Engineer: An arginine on a target loop sits beside the nanobody's CDR3. The target is TusB from Buchnera aphidicola subsp. Acyrthosiphon pisum: MLHTLMKSPFETNVSLVISMLKKSDDFLALQDGVLIALKDNIFLKSIIMSPVKLYLIKEDVYARGIRKNISREFILINYIHFVSLTLKHKKQMTW

The starting nanobody, numbered sequentially rather than by an antibody scheme, is: EVQLVESGGGLVQPGGSLRLSCAASGFTFSSRSMGWFRQAPGQEREFVALIILDGDYTDYSDSAKGRFTISRDNAKNTVYLQMNSLKPEDTGVYFCAASYGRGSLYDPEDAAYWGQGTQVTVSS

Backbone model:
């Protein structure tokens, strides 16, 4: 399953999101959801420990000017890669 | 000890081809993104290409798209850059880089390890 986060993690039950992540899933943050990857944020340690690959939409990170503040555990991808990621998974969960 | 050793650079005429290799040791190769950067005299290192983890995703600079192909062989701990249709503007030192964690390699600050570089010169 592909899990997507579009809202700020501060407006989201991040603990619930993390509890639903399974080894076969992927996680993608886009729009305001990219704030989940900020260094020193309170959610970072928990989500990094999850069993899934952690993706960020590159364009959304750059548009918010936070590129230098993103944890190195997240994989920046473009929208072409996003399409490939959606094709990999039969189901999507939007948070 | 981490080592990244580039090879395959040289002098080539415009329109020619080169294949760069980077042999990696001292870290878990398959767990890191790999990439190529280049540096022309008097300029900063610039992104050329990256390949994420298992090779599922690649990306290129605008100048490299359509001409360069990055690939990796995790069994040989080696990353490659096939460079076709070379132009004088491609002249520079080409550096192999490995990411810190699972992350991408779009900026020099993303690299935990660097090779010493291999010179590529494109001249008529």

Analyst: That is the target's Arg72. Every structure here is modelled, so each binding effect is a prediction rather than a measurement.

Engineer: In what direction, if any, would the binder replacements Tyr57 to Leu, Thr58 to Leu, Arg102 to Lys and Tyr106 to Val move binding?

Analyst: Downward, by prediction. Tyr57 originally rests against the target's Tyr55 and His81, Thr58's backbone hydrogen-bonds to that histidine, and Tyr106 lies against target Lys58 and Leu76. The variant has no reliable pose, so no single replacement can be blamed.

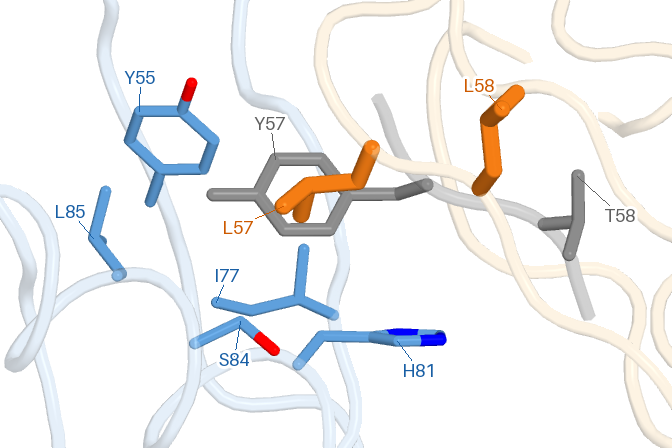
Tyr57 to Leu and Thr58 to Leu near target Tyr55 and His81, with old side chains gray, new ones orange and target residues blue. Throughout, dashed lines are the polar contacts of just the one model drawn; the discussion ignores those that don't recur across predictions.

Engineer: Would a design with Leu53 to Gly, Tyr100 to Lys, Ser104 to Thr and Glu109 to Asp bind less well than the start?

Analyst: No, it is predicted to bind better, and becomes the current lead. Position 104 loses its hydrogen bond to target Leu76, and 109 its salt bridge to target Lys68. However, binder Arg102 gains hydrogen bonds to the target backbone at Ile48 and Arg72. CDR3 may sit better, though the credit can't be divided.

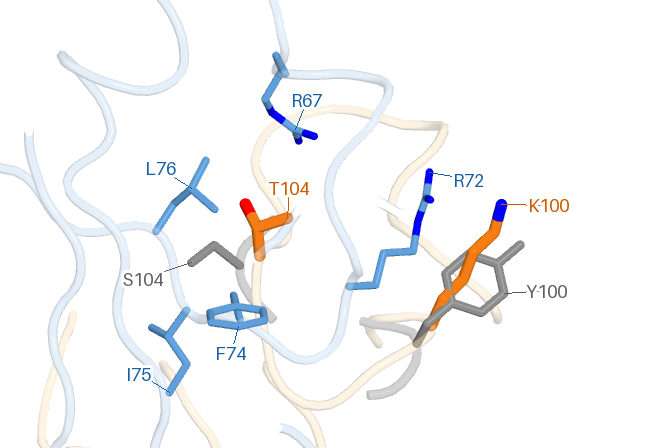
Ser104 to Thr and Tyr100 to Lys near target Arg72 and Leu76.

Engineer: Does Arg102 to Tyr compromise binding relative to the current lead?

Analyst: Yes, severely in the prediction. Besides those backbone bonds, this CDR3 arginine packs and forms a salt bridge with target Glu73. Tyrosine yields no dependable pose, perhaps because a neutral ring cannot replace a flexible, charged donor.

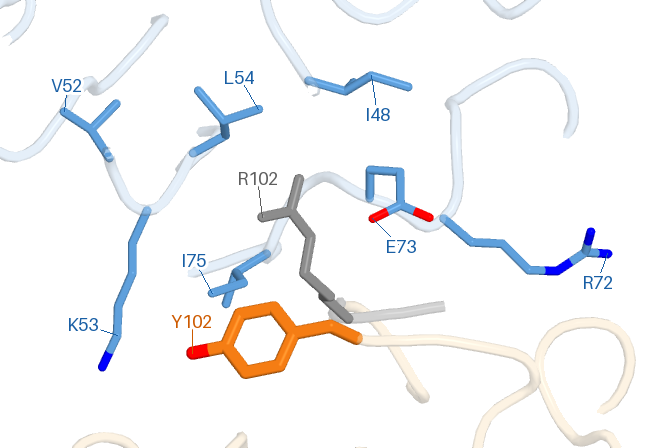
Arg102 to Tyr near target Ile48, Arg72 and Glu73.

Engineer: Is binding diminished with Arg102 to Asn?

Analyst: Yes, predicted binding is diminished. Asparagine hydrogen-bonds to target Glu73, but the salt bridge and backbone bonds disappear. Both replacements suggest that arginine's reach and charge matter.

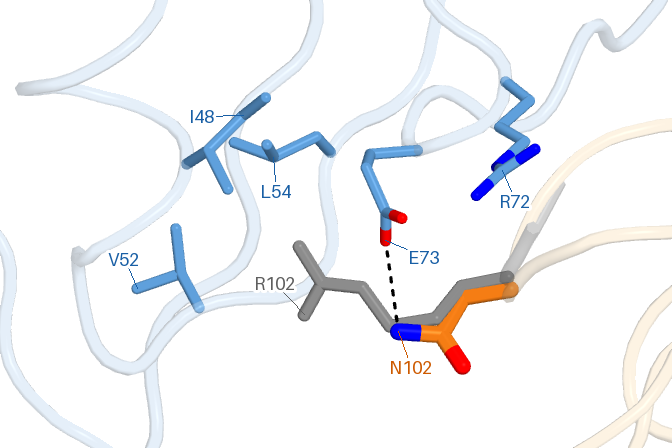
Arg102 to Asn near target Ile48 and Glu73.

Engineer: If the current lead acquires Gly103 to Arg, which way would binding move?

Analyst: Probably nowhere; the prediction is about level, so glycine stays. Arginine keeps the backbone pairing with target Arg72 and adds hydrogen bonds to the target backbone at Ile70 and Ser71. It also approaches the target's positive Arg67, while binder Arg102 loses its Ile48 bond. Gains and losses may cancel.

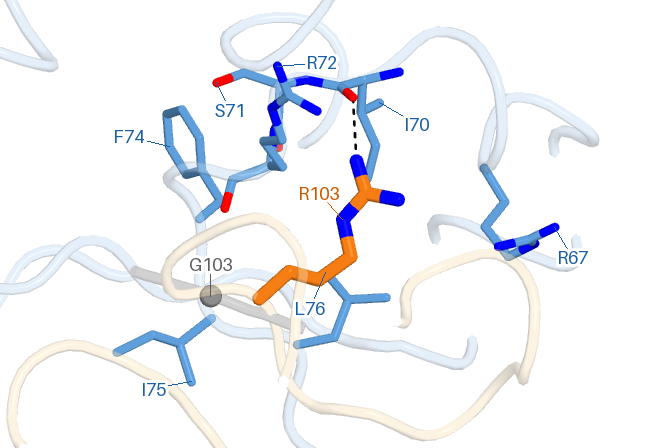
Gly103 to Arg near target Arg67, Ile70, Ser71 and Arg72.

Engineer: Does Leu105 to Val make the association less stable?

Analyst: No, the modelled association becomes more stable, and this is now the current lead. Neither residue steadily touches the target, but neighbouring Thr104 gains a hydrogen bond to target Leu76's backbone. The branched valine may help indirectly, by shaping CDR3.

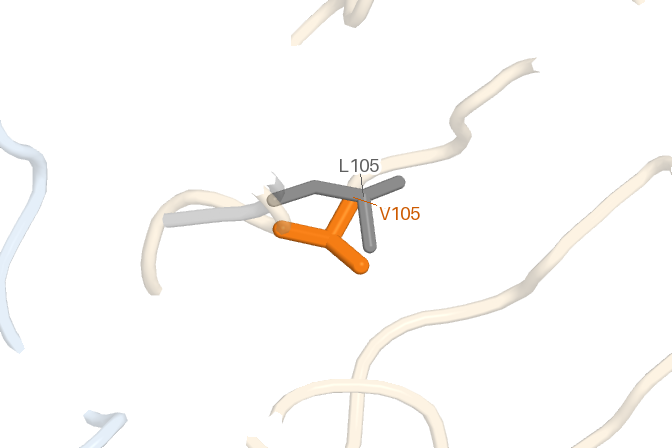
Leu105 to Val, with no target residue close enough to draw.

Engineer: In what direction would Thr104 to Val move binding?

Analyst: Downward, as computed. Threonine pairs backbones with target Phe74, rests against Ile75 and hydrogen-bonds to Leu76's backbone. Valine is similar in shape and still packs against that strand, but makes neither bond, which suggests the hydroxyl matters.

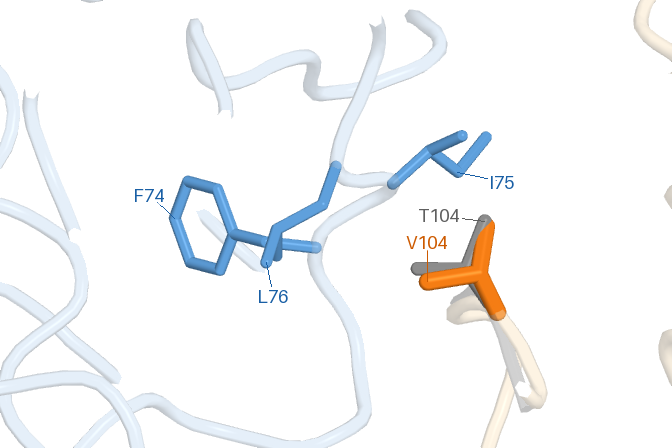
Thr104 to Val near target Phe74, Ile75 and Leu76.

Engineer: Would the Thr104 to Met variant bind less well than the current lead?

Analyst: Yes, far less well by prediction. Methionine contacts target Arg67, Ile70 and Leu76 without threonine's hydrogen bonds, and binder Arg102 and Tyr106 lose their bonds to target Arg72 and Leu76. The longer side chain probably shifts the loop.

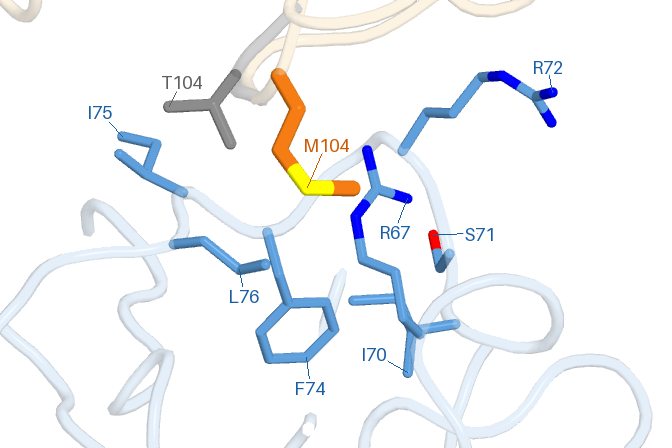
Thr104 to Met near target Arg67, Ile70 and Leu76.

Engineer: Does Lys100 to Glu compromise binding?

Analyst: Yes, though the predicted loss is slight. This CDR3 lysine lies against target Arg72 despite their like charges. Glutamate keeps the packing and adds a salt bridge, so the contacts don't explain the result.

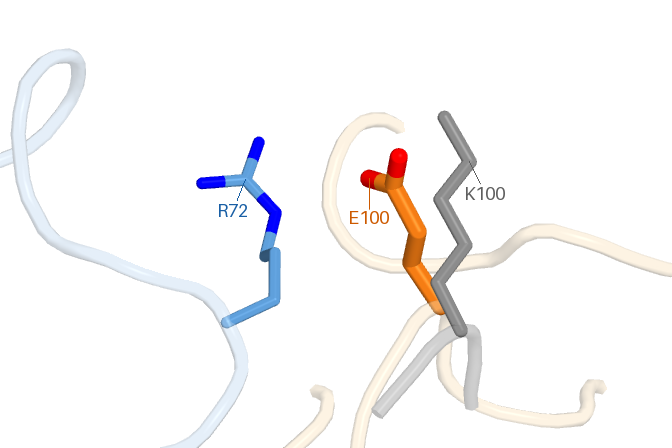
Lys100 to Glu near target Arg72.

Engineer: Is binding diminished with Tyr106 to Val alone?

Analyst: Yes, it is expected to weaken. Tyrosine lies against target Lys58 and Leu76 and hydrogen-bonds to the latter's backbone, whereas valine only grazes Arg67. Binder Thr104 also loses its hydrogen bonds, so the ring may brace this stretch of CDR3.

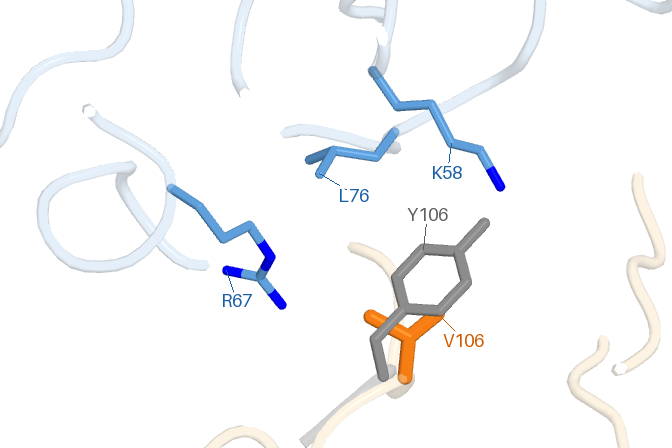
Tyr106 to Val near target Lys58, Arg67 and Leu76.

Engineer: Suppose the current lead acquires Thr104 to Asp, Asp107 to Glu, Asp109 to Glu and Ala111 to Val. Where would binding go?

Analyst: Sharply downward, the prediction says. Asp104 forms a salt bridge with target Arg67 but gives up the Phe74 pairing and Ile75 packing. Position 107 loses its own Arg67 bridge, Glu109 bridges to target Arg72, and 111 still makes no steady contact. The new charge pairs apparently don't compensate, though no replacement is isolated.

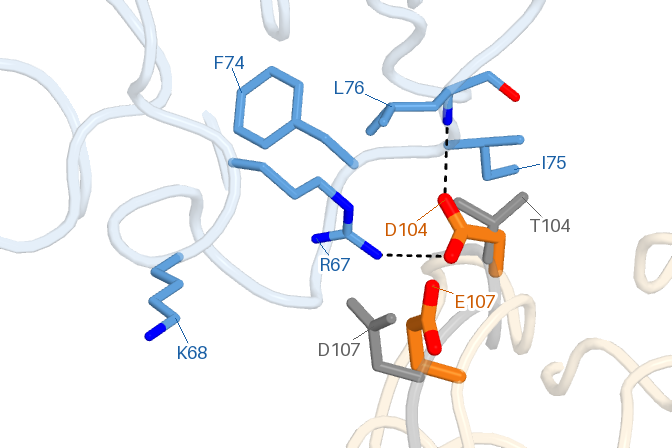
Thr104 to Asp and Asp107 to Glu near target Arg67, Phe74 and Leu76.

Engineer: Do Asp56 to Trp, Gly103 to Glu, Thr104 to Trp and Asp109 to Arg make the association less stable?

Analyst: Yes, far less stable as modelled. In the current lead, CDR2's Asp56 forms a salt bridge with target Lys53, while the others hydrogen-bond to target Arg72, Phe74 and Leu76. Added bulk and altered charges could disrupt this, but without a trustworthy pose the cause is uncertain.

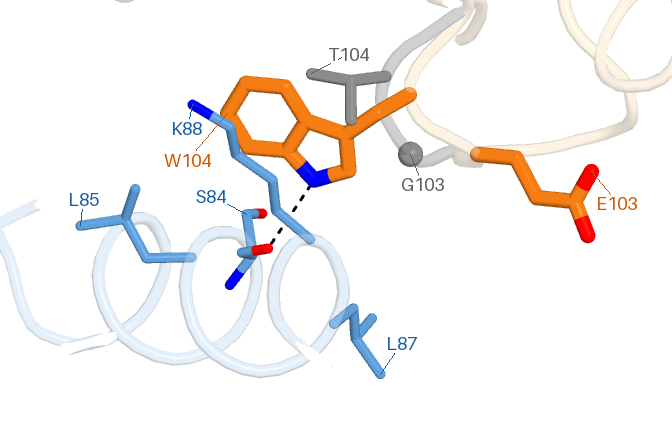
Thr104 to Trp and Gly103 to Glu near target Ser84, Leu85 and Lys88, with the old binder laid onto the new pose.

Engineer: In what direction, if any, would Asp107 to Trp move binding?

Analyst: Upward, by prediction, making this the current lead. Aspartate's salt bridge with target Arg67 gives way to packing against that arginine and a hydrogen bond to target Tyr62. Binder Asp109 now bridges to both Arg67 and Arg72. The broad ring plausibly suits arginine's flat surface while Asp109 takes over the charge pairing.

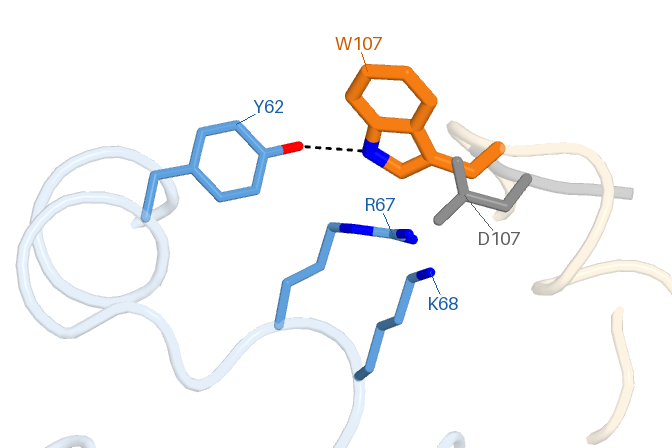
Asp107 to Trp near target Tyr62, Arg67 and Lys68.

Engineer: Would a design with Gly101 to Trp, Arg102 to Phe, Trp107 to Tyr and Asp110 to Glu bind less well?

Analyst: Yes, predicted binding is far weaker, and no credible pose emerges. Gly101 only brushes the target, but Asp110 forms a salt bridge with target Arg72, and Arg102 and Trp107 are well engaged. Losing Arg102 fits the earlier setbacks, although any of these replacements may contribute.

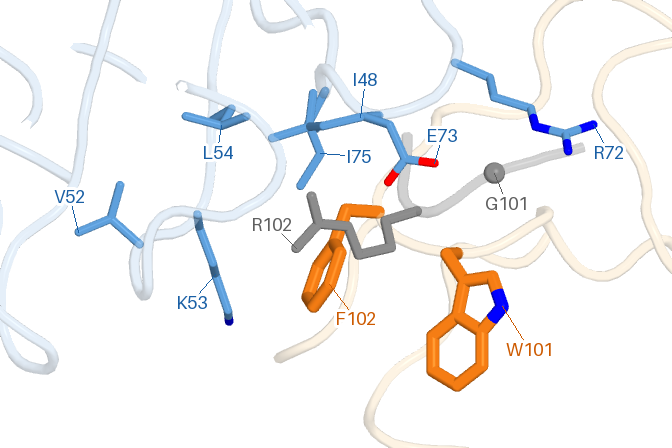
Arg102 to Phe and Gly101 to Trp near target Ile48, Arg72 and Glu73.

Engineer: Which design is best overall?

Analyst: The one carrying Gly53, Lys100, Thr104, Val105, Trp107 and Asp109. It is predicted to bind far better than the start, with moderate confidence in its interface: EVQLVESGGGLVQPGGSLRLSCAASGFTFSSRSMGWFRQAPGQEREFVALIIGDGDYTDYSDSAKGRFTISRDNAKNTVYLQMNSLKPEDTGVYFCAASKGRGTVYWPDDAAYWGQGTQVTVSS

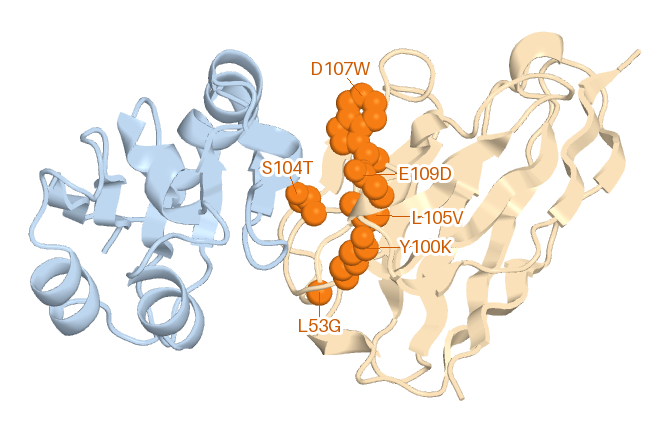
The final complex, with the target pale blue, the binder pale orange and side chains that differ from the start as orange spheres.

Engineer: What does this target want from a binder?

Analyst: The predictions favor a CDR3 that hydrogen-bonds along the target backbone from Arg72 to Leu76, with long, positive arginine at 102, small, hydroxyl-bearing threonine at 104, valine at 105, and aromatic tyrosine and tryptophan at 106 and 107. Around these, binder aspartates at 54, 56, 59, 109 and 110 meet the target's Lys53, Lys58, Arg67 and Arg72, while binder Ile52 and Tyr57 cover target Ile75. The predictions argue against replacing Arg102, shrinking Tyr106, putting a nonpolar side chain at 104, or assuming that another salt bridge will help.